# Nanobody mutants against a SPOR domain-containing protein

The target was a SPOR domain-containing protein from the Bacteroidota/Chlorobiota group.

Target sequence: MYTVQVGAFGRAPNALGVQRLVKKHFGTLPVFNNFQAEDKLYRVSIGKFETRKEASALRRRLLRSDSTSYAQCWVTYIKR

Starting nanobody, numbered sequentially: EVQLVESGGGLVQAGGSLRLSCVASGITIGNKPFAWYRQPPGNERDWVATIQPGHVDYADSVKGRFTVSRDNAKNTLYLQMNSLEPEDTATYYCWDIPNRIWGQGTLVTVSS

This is the structural model for those sequences.
Amino acid sequence: MYTVQVGAFGRAPNALGVQRLVKKHFGTLPVFNNFQAEDKLYRVSIGKFETRKEASALRRRLLRSDSTSYAQCWVTYIKR
Amino acid sequence: EVQLVESGGGLVQAGGSLRLSCVASGITIGNKPFAWYRQPPGNERDWVATIQPGHVDYADSVKGRFTVSRDNAKNTLYLQMNSLEPEDTATYYCWDIPNRIWGQGTLVTVSS
């Protein structure tokens, strides 16, 4: 499965804030907030797609909506 | 082929300053999200700072004393460390968040 990561945060409240904002603006899509042990970062992502192409389309939509906030959002693979 | 190489570490007196560099090769730093970490002797690697578009943040222990920046012309990430304290003694690493690549580390020793 593929998703679009919109940020990575050292502080849980910052990740929660971004998760809430993204959910408010893109409420029909699932929004995830996952803590990763490797780097101890809270990673916020939006969407869950079968193909990289679908995730890339969402990434472009995010950039069109707010090019500053989503300037370096990235597509990543989720094994689970 | 992608490498991150930190430099600028060394021995410094408490109250002093150092600037660390993280030079990237095989990738362009650009606006990509990066972070700094440190590993004090005998301890886990801890988050220090994150830089990404629209968001720069620091751990409470370094806030106001450390500043992260980047120079895209030199493909280099910086960590300016001021008002250093003995508890800042650690090996410092840069981290490419999307690609999950650690740098090699640079040792900073702060003497009292």

All structures and effects on binding were computed from predictions of the complex, and none was measured.

1. H55G and P98Q replaced the binder's CDR2 histidine, which lay against target F9 and N14, and its CDR3 proline, which rested on target W74. The predicted effect was neutral, so the starting nanobody remained the working design. G55 made no lasting contact, Q98 still met W74, and binder N31 gained a hydrogen bond to target Q72. Neither original side chain appeared essential.

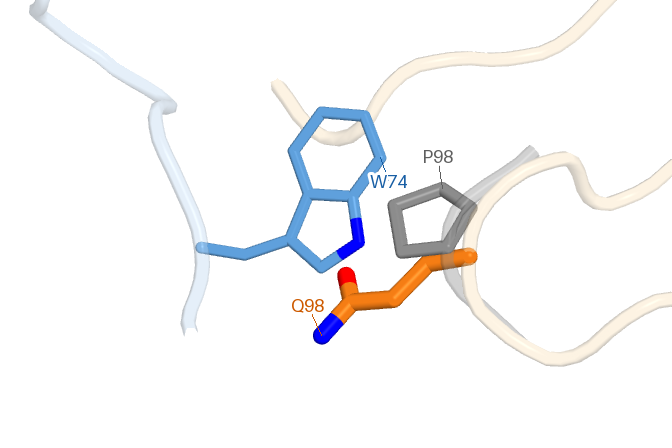
P98Q beside target W74, with the old side chain gray, the new one orange and the target residue blue. Each close-up shows one of several predicted models, with close polar atoms joined by dashes; some don't hold up in repeat predictions, and the text doesn't count them.

2. N31Q and K32T altered CDR1, where N31 grazed target Q72 and K32 had no regular partner. Predicted binding was essentially unchanged, and neither mutation was kept. Binder P33 picked up Q72, but the new side chains were as peripheral as the old, probably explaining the indifference.

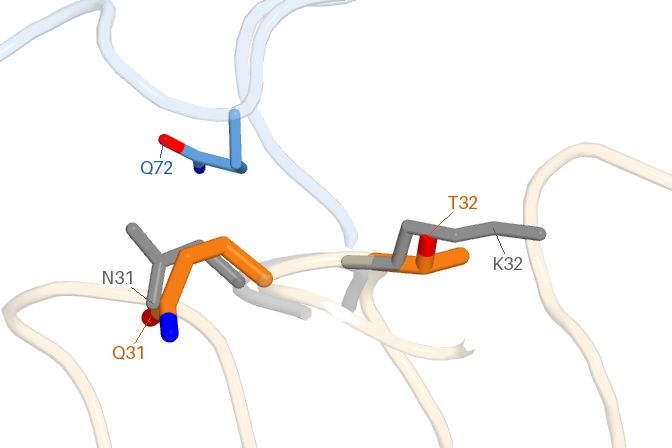
N31Q and K32T with target Q72.

3. W95F and I97S changed CDR3. W95 had packed against target E38 and D39 and hydrogen-bonded to D39; I97 had touched target A8, L41 and W74, with a backbone hydrogen bond to R43. The mutant was predicted to impair binding severely and was dropped. It could not be placed reliably on the target. Phenylalanine lacks tryptophan's hydrogen-bond donor and serine offers little nonpolar surface, so either loss could have contributed.

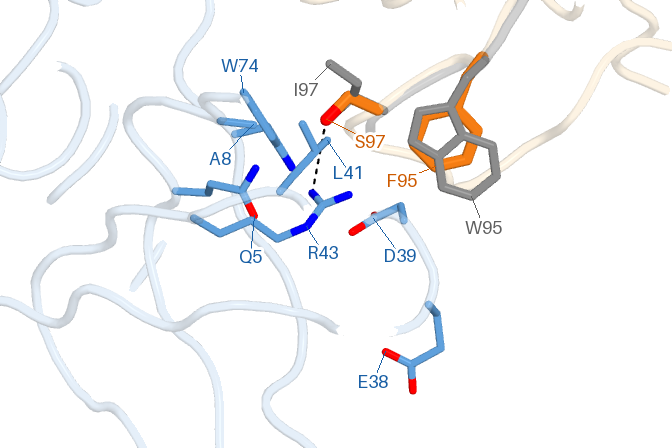
I97S and W95F with target A8, E38, D39, L41, R43 and W74.

4. D57Y and W95H replaced the aspartate that formed a salt bridge with target R11 and a hydrogen bond with N14, and the tryptophan on target E38 and D39. The modelled interface deteriorated sharply, and the pair was discarded. H95 held D39, but Y57 found no stable partner, and the nanobody shifted, taking its W47 off target G10 and R11. Losing the charge pair may have loosened that side.

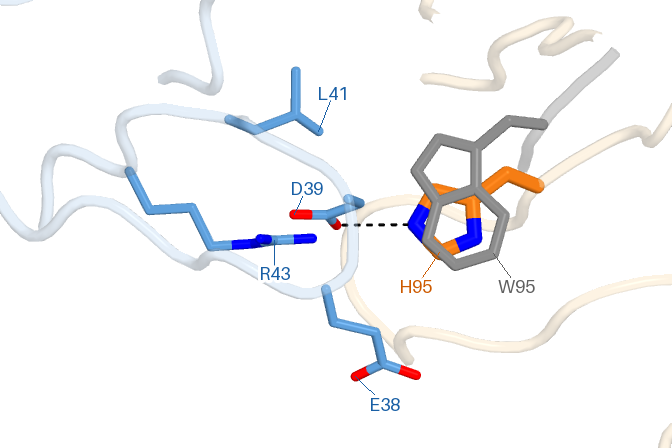
W95H with target E38, D39, L41 and R43.

5. P53V and I97V replaced the proline on target Q72 and shortened the side chain against target A8, L41 and W74. The predicted effect was positive, and this mutant became the working design. V53 added a backbone hydrogen bond to Q72, which binder P33 now also touched. V97 gave up A8 but kept its other contacts. Valine has the backbone NH that proline lacks, a plausible source of the gain, although the mutations were not separated.

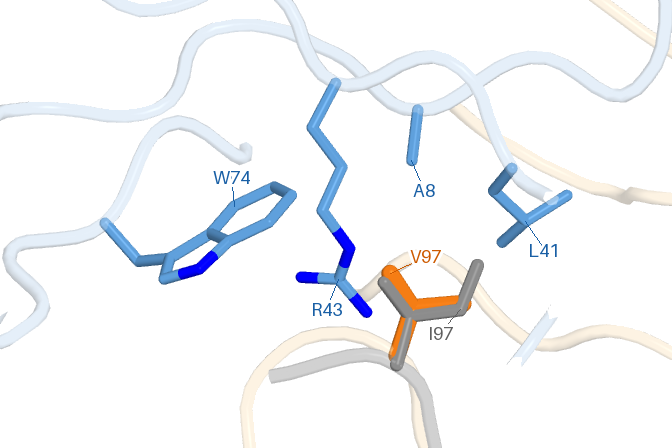
I97V with target A8, L41, R43 and W74.

6. V97A, P98Y and R100K came together in CDR3. V97 had touched target L41 and W74, P98 had also met W74, and R100 had paired with target E38 near the like-charged R43. The predicted effect was strongly negative, leaving the working design in place. No dependable binding geometry emerged. Lost packing at 97 or crowding at 98 were possible causes.

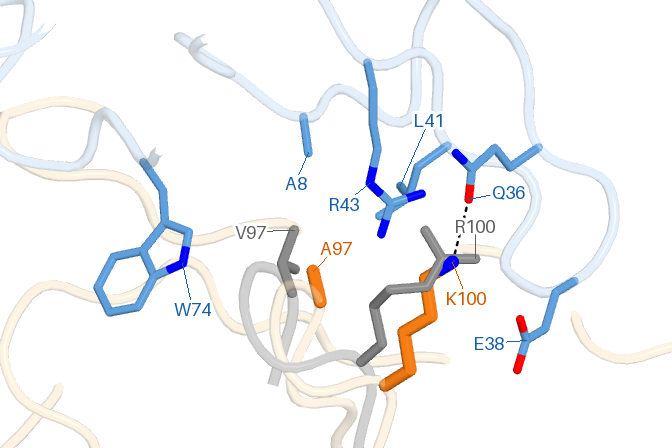
V97A and R100K with target Q36, E38, L41, R43 and W74.

7. V56T, V97I and P98E changed a residue without lasting contacts and the two CDR3 residues on target W74. The modelled interface was about as good as before, and the mutations were not retained. I97 regained target A8 and E98 stayed on W74, while binder R100 lost its salt bridge to target E38 and binder D57 its packing on target R11. Gains and losses may have cancelled.

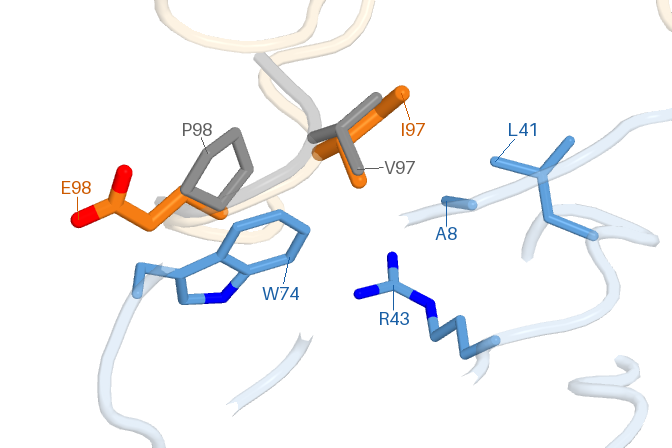
V97I and P98E with target A8, L41, R43 and W74.

8. N31G and P33S replaced an asparagine that brushed target A71 and Q72 and a proline seated on target Q72 and W74. This pair was predicted to impair binding and was set aside. G31 remained marginal, and S33 hydrogen-bonded to Q72 but left W74. The polar contact probably did not repay the lost ring packing, and both mutations could have loosened CDR1.

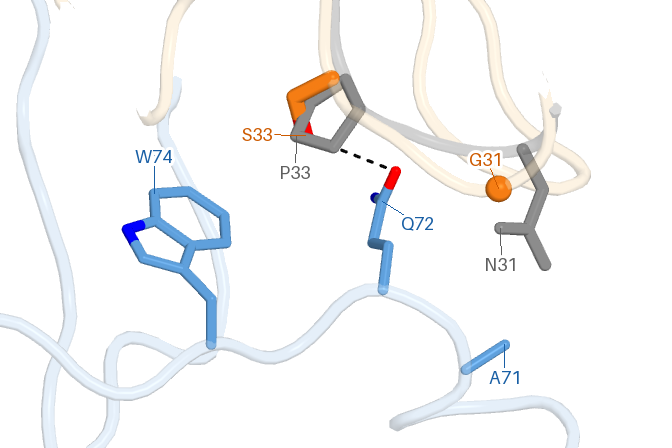
P33S and N31G with target A71, Q72 and W74.

9. H55Y, V56I and D57E changed CDR2. H55 had touched target F9, V56 had no steady partner, and D57 had engaged target R11 and N14. The modelled interface improved, and all three entered the working design. Y55 spread across target F9, N14 and V18, while I56 stayed out of contact. E57 traded the salt bridge for hydrogen bonds to the target backbone at G10 and R11, kept the N14 bond and packed against F9 and R11. Greater reach at 55 and 57 probably helped.

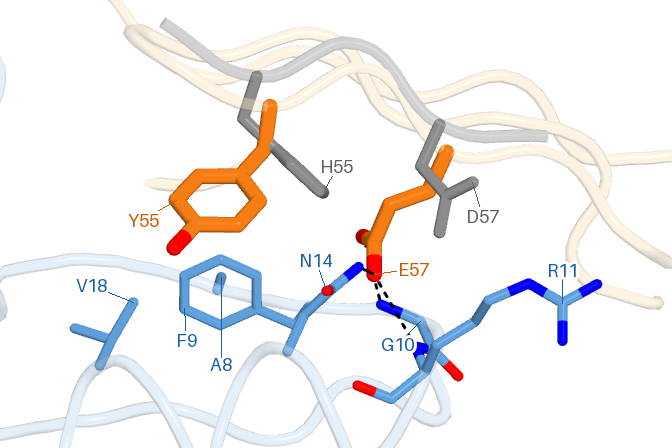
D57E and H55Y with target F9, G10, R11, N14 and V18.

10. Y55I, W95Y and V97Y altered the residues facing three target patches: F9/N14/V18, E38/D39 and L41/W74, respectively. The predicted effect was negative, so none was kept. I55 fell short of V18, and Y95 held D39 but lost E38. Y97 added target A8, while binder P33 came off W74. Reduced coverage at 55 and 95, or extra bulk at 97, could have been responsible.

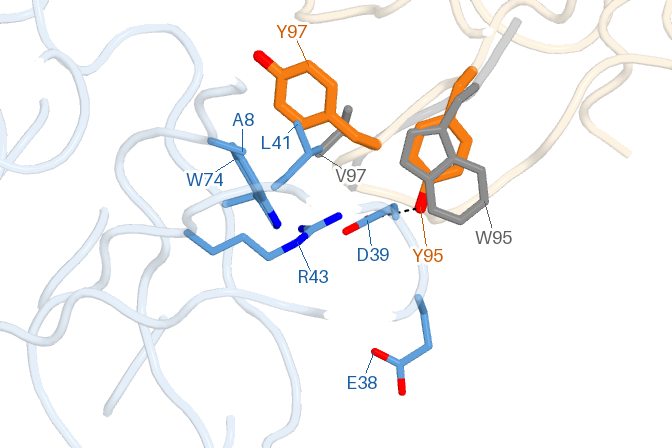
V97Y and W95Y with target A8, E38, D39, L41 and W74.

11. N31Y, P33T and P98D replaced the asparagine skimming target A71 and Q72 and both prolines on target W74. A large predicted impairment of binding ruled the mutant out. Y31 packed against A71, and D98 kept W74 while hydrogen-bonding to target Q5. However, T33 only grazed Q72, binder V97 left W74, and binder Y55 left target V18. Thinner nonpolar cover around W74 was a likely cost.

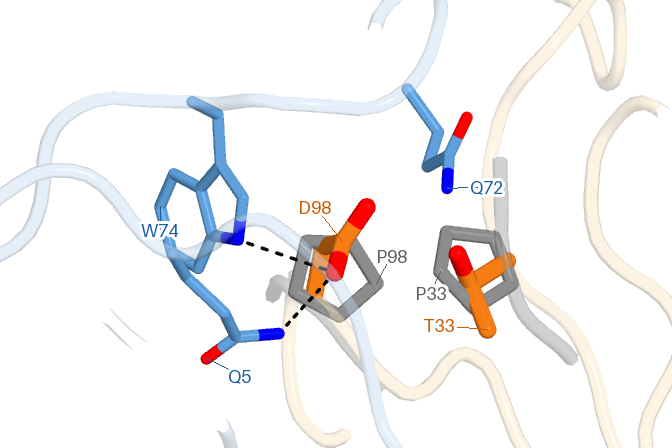
P98D and P33T with target Q5, Q72 and W74.

12. V97W and P98M enlarged the valine on target L41 and W74 and the proline on W74. The modelled interface deteriorated greatly, and the working design stood. W97 touched target Q5, G7, A8, L41, R43 and W74, and M98 kept W74. Elsewhere, binder Q52 and Y55 lost target F9 and V18, respectively. Despite its broad contacts, the added bulk may have disturbed the seating of CDR2.

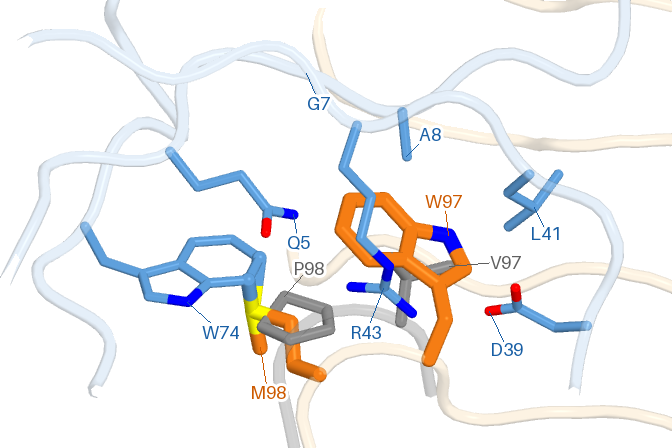
V97W and P98M with target Q5, G7, A8, L41, R43 and W74.

13. T50R and Y55R replaced a threonine lightly touching target A8, G10 and L41 and the tyrosine on target F9, N14 and V18. With a strongly negative predicted effect, the pair was abandoned. R50 only brushed L41, R55 had no lasting contact, and binder R45 and D46 lost their bonds to target K40. Long, positive side chains probably suited neither this largely uncharged patch nor nearby target R11.

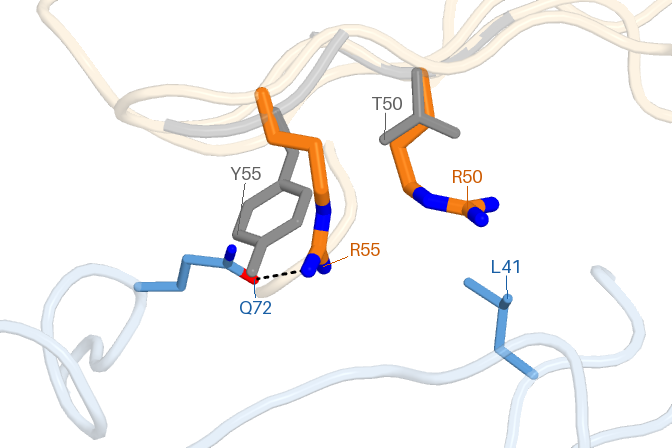
Y55R and T50R with target L41 and Q72, the old binder overlaid on the new pose.

14. G30I and A59V enlarged a CDR1 glycine with no steady contact and a CDR2 alanine that just reached target R11. The mutant was predicted to improve binding and became the working design. Neither new side chain added a contact, though binder N31 now packed against target A71 and binder E57 against target N14. The direct contacts did not explain the gain; a subtle change in loop shape was possible.

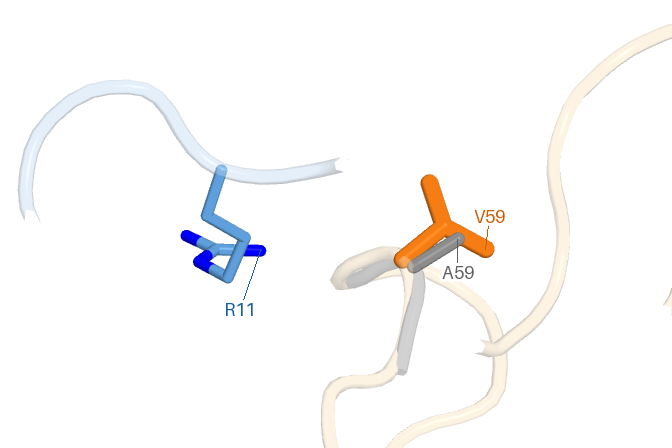
A59V with target R11.

15. V53P and V59A restored two starting residues, replacing the valine bonded to target Q72 and the one grazing target R11. The modelled interface deteriorated markedly, so both valines stayed. P53 touched Q72 without the backbone hydrogen bond, and A59 remained marginal. Binder N31, Q52 and Y55 lost target A71, F9 and V18, respectively. This fitted a role for the backbone NH at 53, though position 59 could also have contributed.

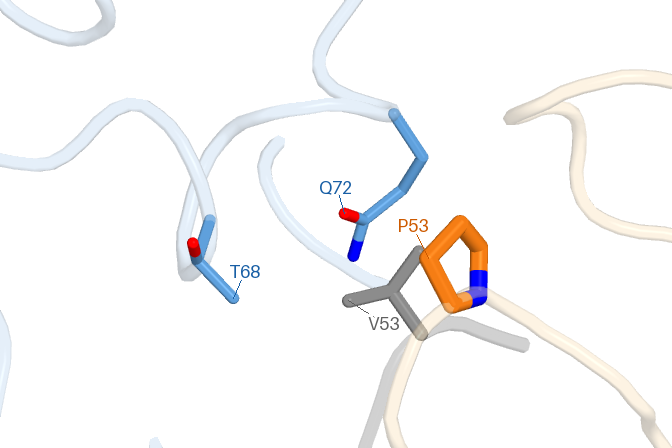
V53P with target T68 and Q72.

16. E57Y and V97T replaced the glutamate hydrogen-bonded to target G10, R11 and N14 and the valine on target L41 and W74. The pair was predicted to impair binding heavily and was not adopted. No trustworthy placement was found. Tyrosine probably could not reproduce the carboxylate's bonds, and threonine would bring a hydroxyl to a nonpolar patch.

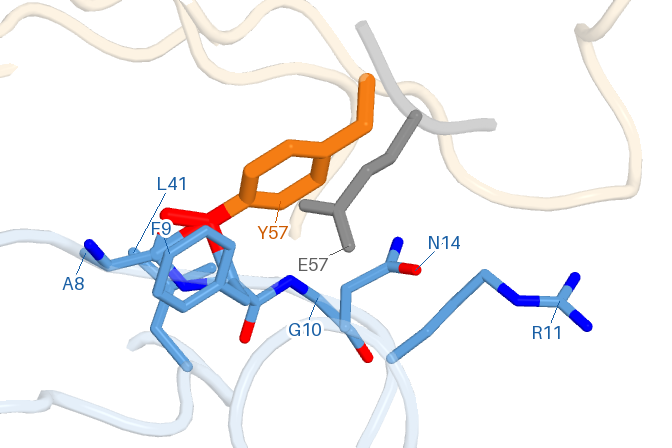
E57Y with target F9, G10, R11 and N14.

The best design overall was mutant 14, carrying G30I, P53V, H55Y, V56I, D57E, A59V and I97V. Its interface was confidently modelled, and its predicted binding was far better than that of the starting nanobody.

Final sequence: EVQLVESGGGLVQAGGSLRLSCVASGITIINKPFAWYRQPPGNERDWVATIQVGYIEYVDSVKGRFTVSRDNAKNTLYLQMNSLEPEDTATYYCWDVPNRIWGQGTLVTVSS

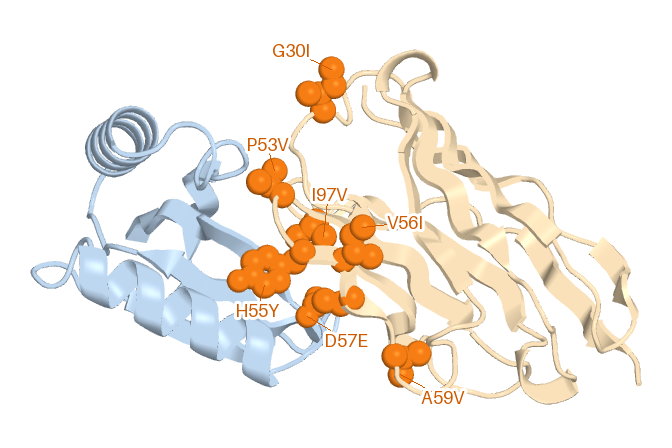
The final complex, with the target pale blue, the binder pale orange and side chains differing from the start as orange spheres.

In CDR2, the predictions favored valine at 53, with its backbone bonded to target Q72, tyrosine at 55 across target F9, N14 and V18, and a carboxylate at 57 facing target R11 and N14, preferably glutamate. In CDR3, they favored tryptophan at 95 on target E38 and D39, and valine or isoleucine at 97 on target L41 and W74. Binder P33 and P98 completed the cover of W74, although glutamate and glutamine at 98 appeared in neutral mutants. Binder I30 and V59 seemed to help indirectly as a pair.

The unmutated framework also carried the modelled interface: binder Y37 met target D39, binder E44, R45 and D46 held target K40, and binder W47 and D60 engaged target R11.

Because mutations always came in groups, these preferences remained inferences. The predictions disfavored mutants with proline at 53, tyrosine at 57, arginines at 50 and 55, smaller rings at 95, small polar residues at 33, or a tiny, polar or aromatic side chain at 97.